The starting design is a nanobody modelled against a cupin type-2 domain-containing protein from Actinomycetes. All structures and binding effects described here are computed rather than measured.

Target: MAGESPVRGVVAHKSLPNRSPAHGCAENSVFPWPEAGLPPFGAMNCCIAAGARSDPDSHNQDEVAFVYRGSGELLTGSERTALRAGDMIFLPRNVEHVFSNTGATEDLAFFSVWWPRIEPPNLP

Starting nanobody: EVQLVESGGGLVQAGGSLGLSCSASGLNFDDVKMGWYRQAPGKQREFVARIDEDGKPTYADTVKGRFTISRDNAKNTVYLQMNSLKPEDTAVYYCSSSVGKDYQYWGQGTLVTVSS

In silico complex, binder last:
């Protein structure tokens, strides 16, 4: 089970990506928050350093991403889709994708939401 | 608890072959993607291969044609067959499991050294 939520309420909660110099790509899961618990969706703030790219990803969950900083490309199969701040992306489930920052200096940053959230495995 | 345990690492000459395996426990193996990543000394971790729940593989360009990932769901085990090894393949190889986008698990790694 995800963490406990003893207090529910409105809060402004800062959720910045953890940047690691070794990765070129930083991810910060949004939930759980004490104030919100575990909603029926997942969310993540992602930041990709200049010249870097995310690992290939594919999942049996739909995803929406909003690019809030920078520019780059979304790679899906043989397609390359240009991205810039302000763009919203719908990623249907099971479509393999890579976010690529082809720039020299600025991070490519986006916020993702996917659904449904999957419960952790409960095997002995 | 989820545990991923790699085995099969070692020293091998360039041009040779080596097979890695990873046993998974604490998860429903049929419902997860399994994969391999590697980290060479002084470099960032990089994606090597992944095999989805239906057995469809994906490979990094640097290993395509030389490495083969497979899974045996009856044994809760994923394999990485590495052929035509090069010194550049020297790295710690990590087994990984993804349960959707929500969870990712890692093994402790196994060292592969390819000598020239």
């Amino acid at each position: 089970m995800a963490g406990e939520s003893p207090v529910r309420g409105v809060v402004a909660h800062k959720s910045l990506p953890n940047r690691s110099p070794a990765h070129g790509c930083a991810e910060n899961s949004v939930f759980p928050w004490p104030e919100a618990g575990l909603p029926p969706f997942g969310a993540m703030n992602c930041c990709i350093a200049a010249g870097a790219r995310s690992d290939p990803d594919s999942h049996n969950q739909d995803e929406v991403a909003f690019v809030y900083r920078g520019s780059g490309e979304l790679l899906t199969g043989s397609e390359r889709t240009a991205l810039r701040a302000g763009d919203m992306i719908f990623l249907p489930r099971n479509v393999e994708h890579v976010f690529s920052n082809t720039g020299a200096t600025e991070d490519l940053a986006f916020f993702s939401v996917w659904w449904p959230r999957i419960e952790p495995p409960n095997l002995p | 608890e989820v545990q991923l345990v790699e085995s099969g690492g070692g020293l091998v000459q360039a041009g040779g072959s080596l097979g890695l395996s990873c046993s998974a426990s604490g998860l429903n193996f049929d419902d997860v993607k399994m994969g391999w990543y590697r980290q060479a000394p002084g470099k960032q971790r990089e994606f090597v291969a992944r095999i989805d729940e239906d057995g469809k593989p994906t490979y990094a360009d640097t290993v395509k044609g030389r490495f083969t990932i497979s899974r045996d769901n009856a044994k809760n085990t994923v394999y990485l067959q590495m052929n035509s090894l090069k010194p550049e393949d020297t790295a710690v190889y990590y087994c990984s499991s993804s349960v959707g986008k929500d969870y990712q698990y890692w093994g402790q790694g196994t060292l592969v050294t390819v000598s020239s």

Residues are numbered sequentially along each chain, not by an antibody scheme. In the nanobody's CDR3 loop, K101 pairs with target D57 and E63, D102 sits against target W114, R117 and I118, and Y103 rests on target P120. In CDR2, R50 and T58 meet target P56 and E96, respectively, while K33 of CDR1 touches target S58. Framework residues Y37, Q44 and F47 lie against target D55, H23 and P56. This design serves as the current lead until a mutant outranks it.

## Mutant 1: G26→I + K101→F

G26 in CDR1 grazes target P121, while K101 forms salt bridges with target D57 and E63 and lies against target H59 and W114. The pair is predicted to impair binding. No reliable pose emerges, plausibly because phenylalanine cannot balance the acidic side chains.

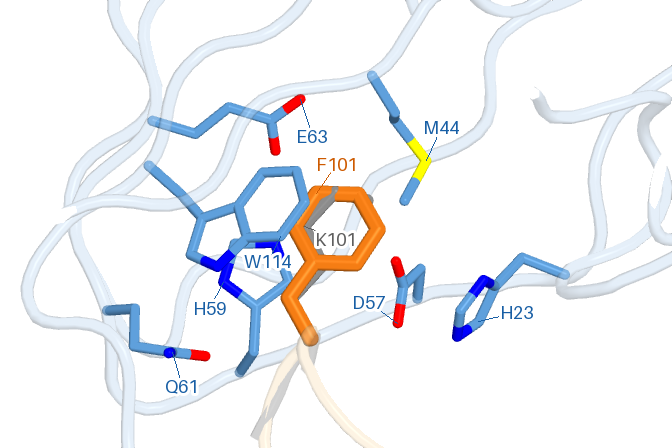
K101→F, with the old side chain in gray, the new one in orange and target residues, including D57, E63 and W114, in blue. In every panel, a dashed line is a polar contact in that particular model; only those that persist from model to model count as bonds in the text.

## Mutant 2: R50→F + Y103→K

R50 hydrogen-bonds to the backbone of target P56, and Y103 rests on target P120. These changes are predicted to impair binding severely, and the nanobody's placement becomes uncertain. Losing a hydrogen-bond donor and an aromatic surface may loosen two separate patches at once.

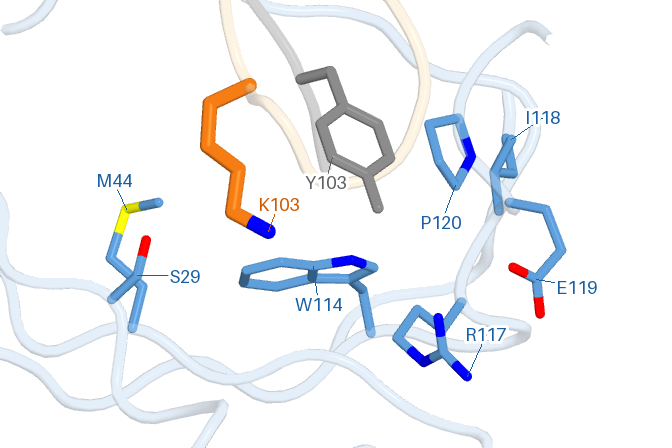
Y103→K, overlaid on the lead's pose, near target I118, E119 and P120.

## Mutant 3: G26→E + D102→N

G26 lies at the edge of target P121, whereas D102 hydrogen-bonds to target Q61, W114 and the I118 backbone. Predicted binding is greatly impaired, with no dependable pose. Asparagine keeps aspartate's size but replaces an acceptor oxygen with a donor group, which could upset that network. The new glutamate may also contribute.

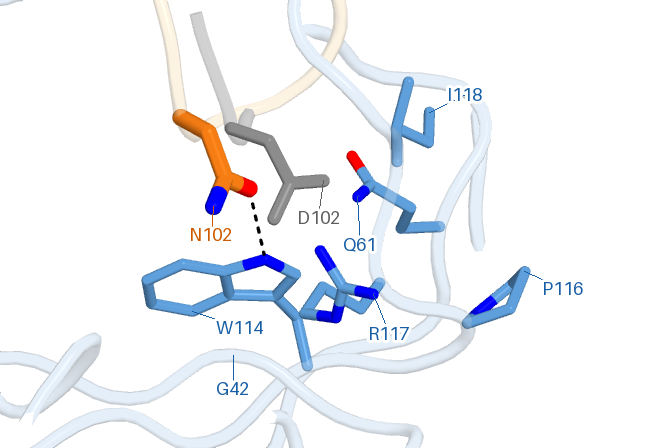
D102→N with target Q61, W114, R117 and I118.

## Mutant 4: R50→A + Y105→I

R50 holds the backbone of target P56, and Y105 in CDR3 brushes target P120 and P121. The changes are predicted to impair binding. The resulting pose is uncertain, but alanine cannot supply arginine's hydrogen bond, a likely part of the cost.

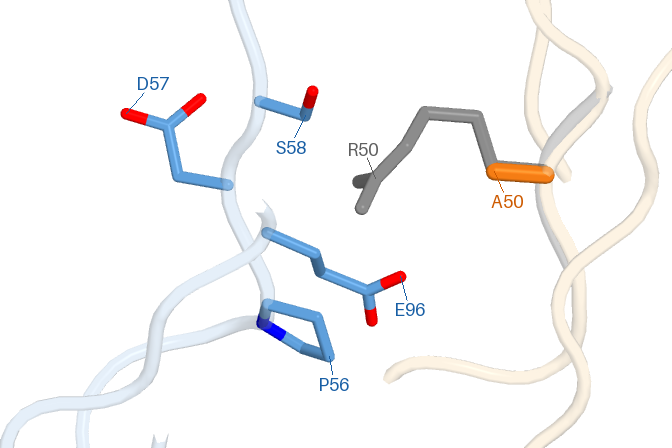
R50→A, superimposed on the lead's pose, beside target P56 and E96.

## Mutant 5: N28→D + T58→I

N28 in CDR1 lightly touches target P121, and T58 hydrogen-bonds to target E96. This pair is predicted to improve binding, and the mutant becomes the current lead.

I58 packs against target P56 and E96, D28 makes no lasting contact, and binder R50 gains a salt bridge to target E96. Isoleucine may suit the nonpolar proline ring while leaving the glutamate to arginine, although its effect cannot be separated from that of D28.

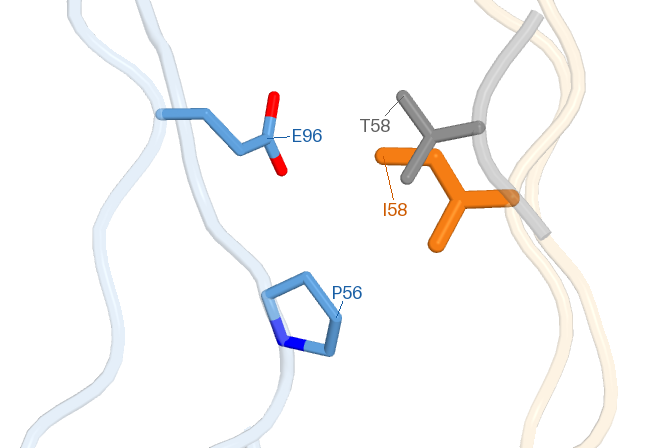
T58→I beside target P56 and E96.

## Mutant 6: K101→S + Q104→H

K101 bridges target D57 and E63, while Q104, also in CDR3, hydrogen-bonds to target H23. Relative to the new lead, the changes are predicted to impair binding.

H104 still bonds to target H23. S101 keeps the backbone bond to target Q61 and hydrogen-bonds to target H59, but the salt bridges disappear. A short, neutral side chain probably cannot make up for them.

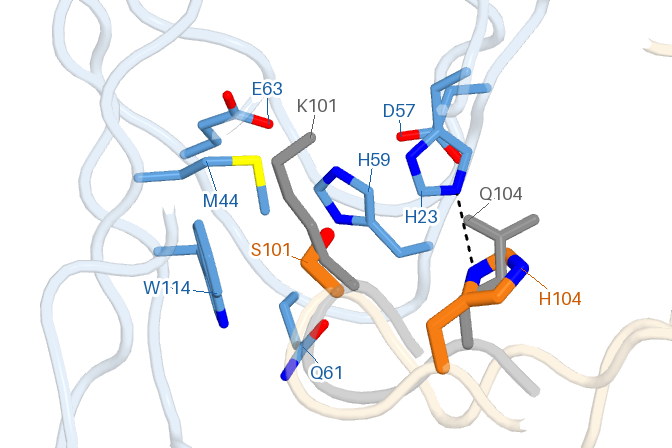
K101→S + Q104→H with target H23, D57, H59 and E63.

## Mutant 7: K101→Y + Y103→L

K101 reaches the target's acidic pair, and Y103 lies along target E119 and P120. Replacing both is predicted to impair binding sharply. No convincing pose remains, perhaps because tyrosine brings bulk without charge and leucine lacks a flat ring to set against proline.

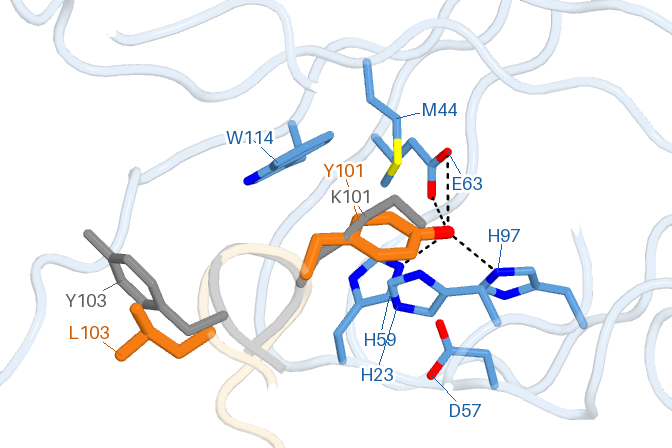
K101→Y + Y103→L with target D57, H59, E63 and W114.

## Mutant 8: K33→S + R50→L

K33 only skims target S58 in the current lead, while R50 engages both target P56 and E96. A large impairment of binding is predicted, and the complex cannot be modelled with confidence. Leucine can form neither of arginine's polar interactions, which may account for much of the loss.

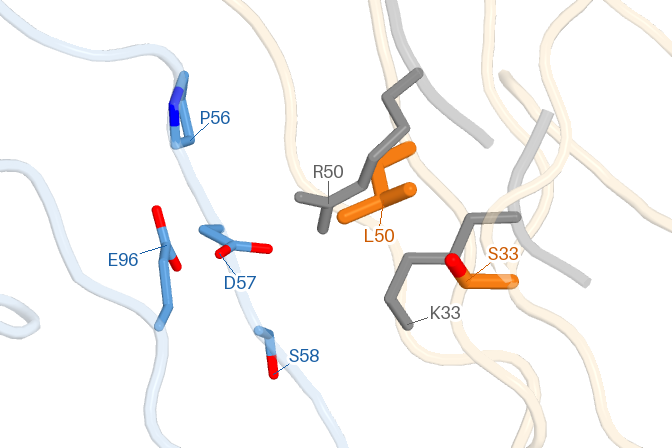
K33→S + R50→L near target P56, S58 and E96.

## Mutant 9: K101→N + D102→I

K101 pairs with target D57 and E63, and D102 bonds to target Q61, W114 and I118. The changes are predicted to impair binding severely. No trustworthy pose results, as might be expected when adjacent charges with so many polar partners are removed together.

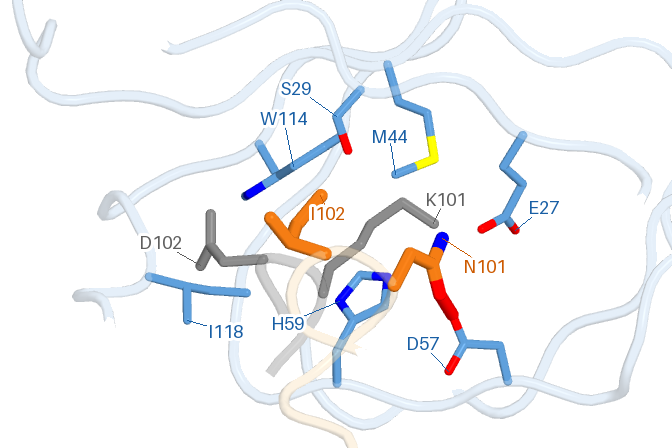
K101→N + D102→I with target D57, H59, W114 and I118.

## Mutant 10: S98→G + D102→F

S98 in CDR3 has no regular target partner, whereas D102 nestles against target W114 and I118. Binding is predicted to be strongly impaired, and the placement is unresolved. Phenylalanine cannot reproduce aspartate's hydrogen bonds, and glycine may make the loop more flexible.

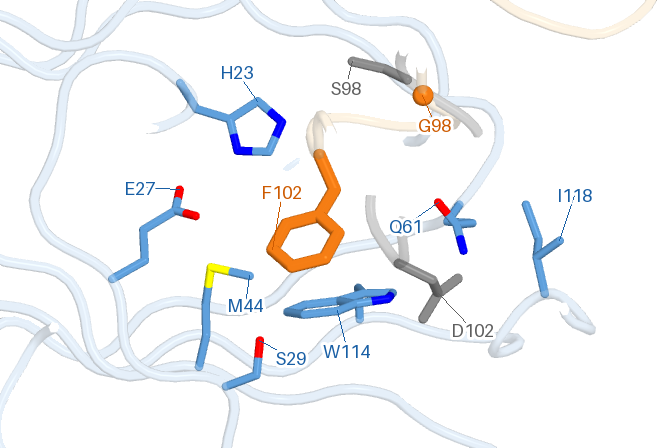
S98→G + D102→F, overlaid on the lead's pose, with target Q61, W114 and I118.

## Mutant 11: R50→H + G100→T

R50 links target P56 and E96, and G100 in CDR3 grazes target H59, Q61 and I118. Together the changes are predicted to impair binding greatly.

T100 hydrogen-bonds to target Q61 and packs against target I118, but H50 hardly reaches arginine's partners, and binder L27 loses contact with target P121. The new contacts apparently do not repay these losses, and threonine may also strain the loop.

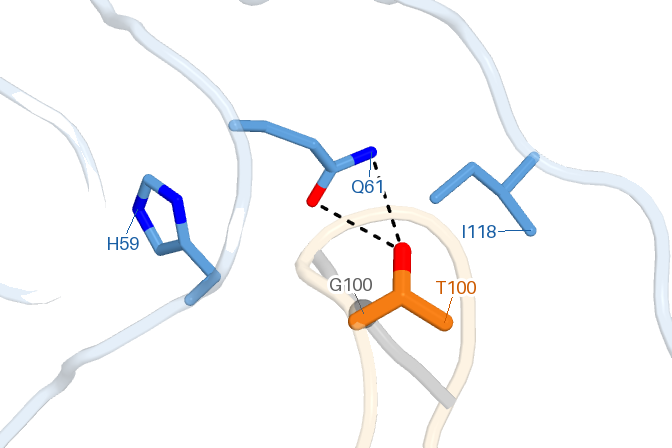
G100→T beside target H59, Q61 and I118.

## Mutant 12: F29→Y + Q104→R

F29 in CDR1 makes no consistent contact, and Q104 hydrogen-bonds to target H23. The combination is predicted to improve binding, so both changes join the current lead.

Y29 packs against target I118 and P121, while R104 finds no stable partner. Binder V99 and Y103 also close onto target I118, as binder L27 and Y105 leave target P121. Better packing around I118 plausibly outweighs the lost contacts, though either change could promote it.

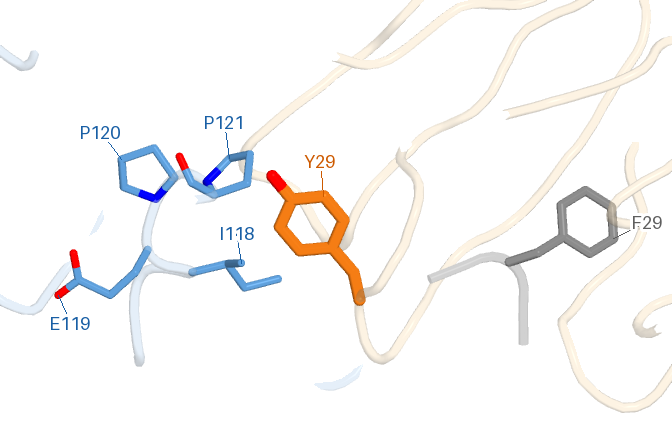
F29→Y, with the previous binder overlaid on the new pose, beside target I118 through P121.

## Mutant 13: D31→L + D102→Y

D31 in CDR1 touches target H59 and bonds to the backbone of target N60, while D102 bonds to target Q61, W114 and I118. The pair is predicted to impair binding heavily. No credible pose is found. Both carboxylates are gone, and tyrosine may be too large for aspartate's site.

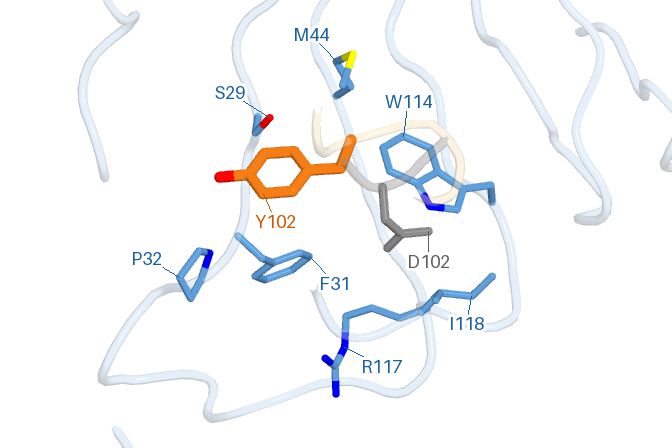
D102→Y with target W114, R117 and I118.

## Mutant 14: Y103→I + R104→K

Y103 now covers target I118 through P120 and hydrogen-bonds to the I118 backbone, while R104 has no steady partner. These changes are predicted to impair binding.

I103 still touches target I118 and P120 but loses E119 and the hydrogen bond. K104 remains unengaged, and binder Y29 separates from target I118. A branched side chain probably covers this stretch less well than a ring.

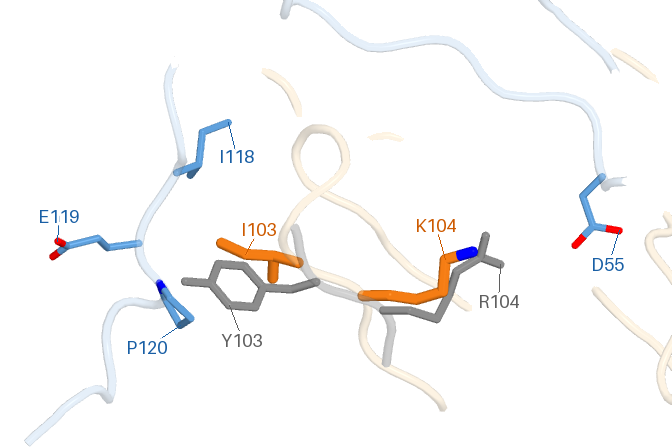
Y103→I + R104→K with target D55, I118, E119 and P120.

## Mutant 15: D28→N + I58→T

D28 has no persistent contact, and I58 lies against target P56 and E96. Restoring the starting residues is predicted to impair binding.

T58 keeps only target P56, and N28 brushes target P121. Binder L27 and Y105 return to that proline, while binder Y29 and V99 lose their packing. This agrees with mutant 5, but again leaves the two changes unseparated.

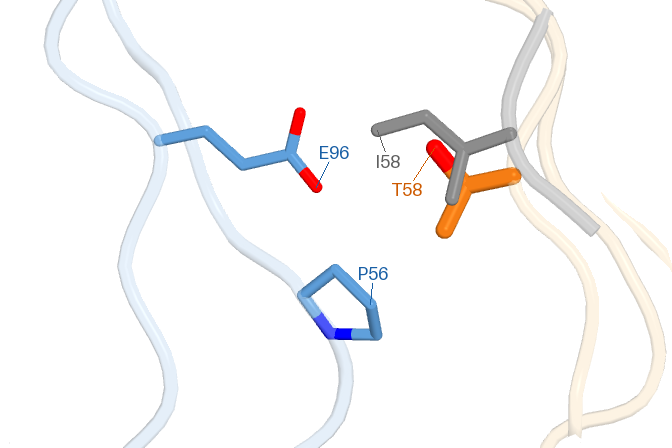
I58→T beside target P56 and E96.

## Mutant 16: D31→K + G100→V

D31 contacts target H59 and N60, and G100 sits close to target H59, Q61 and I118. The changes are predicted to impair binding substantially.

K31 makes no lasting contact. V100 packs against target Q61 and I118, but binder Y29 and V99 lose their packing. As with threonine, branching at position 100 may disturb the loop, although the charge reversal could also be responsible.

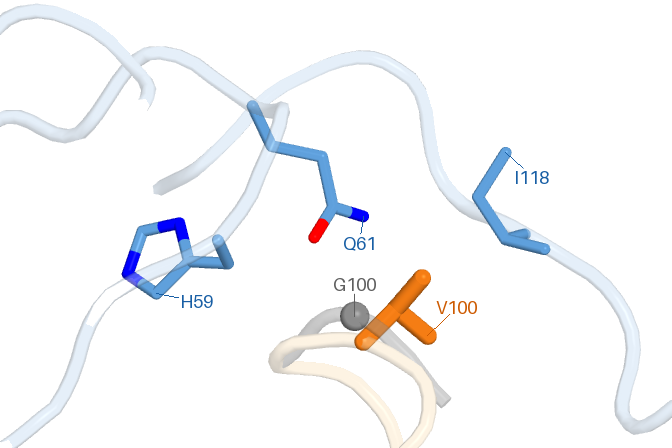
G100→V beside target H59, Q61 and I118.

## Mutant 17: R50→E + D102→T

R50 forms a salt bridge with target E96, and D102 bonds to target Q61, W114 and I118. Predicted binding is severely impaired, leaving no reliable pose. Glutamate would probably repel target E96, and threonine is unlikely to satisfy all of a carboxylate's partners.

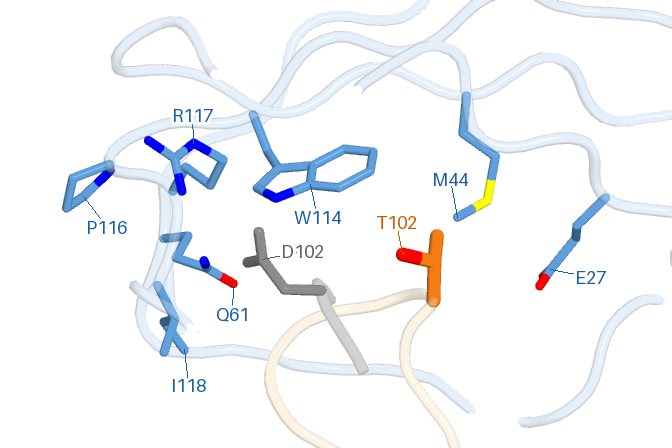
D102→T, placed on the lead's pose, with target Q61, W114 and I118.

## Mutant 18: G26→V + Y103→F

G26 has no steady contact in the current lead, while Y103 spans target I118 through P120 and bonds to the I118 backbone. The pair is predicted to improve binding, and both changes are kept.

F103 preserves the packing without the hydrogen bond, and V26 just reaches target L123. The ring seems to matter more than its hydroxyl, but these contacts do not clearly explain the gain.

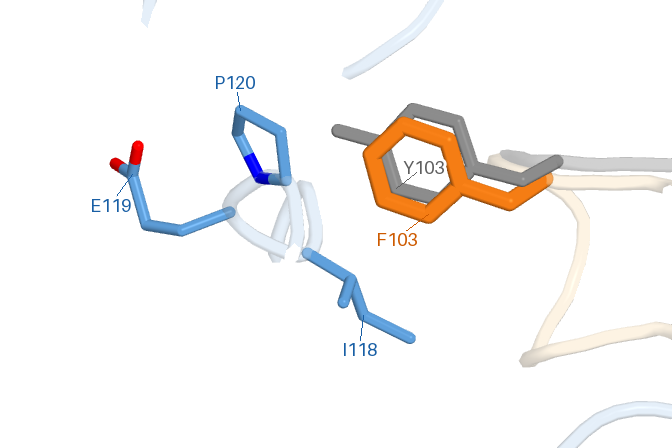
Y103→F beside target I118, E119 and P120.

## The resulting design

Mutant 18 is the best design overall and is predicted to bind far better than the start. It carries G26→V + N28→D + F29→Y + T58→I + Y103→F + Q104→R.

Final nanobody: EVQLVESGGGLVQAGGSLGLSCSASVLDYDDVKMGWYRQAPGKQREFVARIDEDGKPIYADTVKGRFTISRDNAKNTVYLQMNSLKPEDTAVYYCSSSVGKDFRYWGQGTLVTVSS

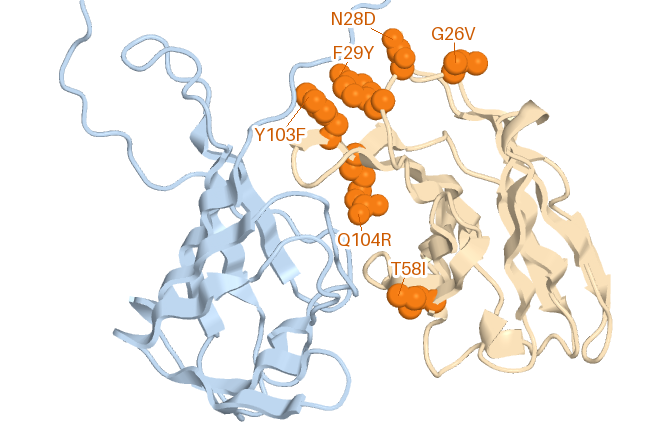
The final complex, with the target in pale blue, the binder in pale orange and side chains that differ from the start as orange spheres.

The predictions favor a binder with three charged anchors: lysine at 101 for target D57 and E63, aspartate at 102 for target Q61, W114 and the I118 backbone, and arginine at 50 for target E96 and the P56 backbone. Every mutant that replaces one fares worse, although changes always come in pairs, so individual roles remain inferences.

Around these anchors, the models favor nonpolar packing on the target's loops. Tyrosine at 29, valine at 99 and an aromatic ring at 103 cover target I118 through P121, while phenylalanine at 47 and isoleucine at 58 meet target P56. The predictions argue against neutralizing or reversing the anchor charges and against removing the ring at 103. More tentatively, they favor keeping aspartate at binder position 31 and avoiding branched side chains in place of the glycine at 100.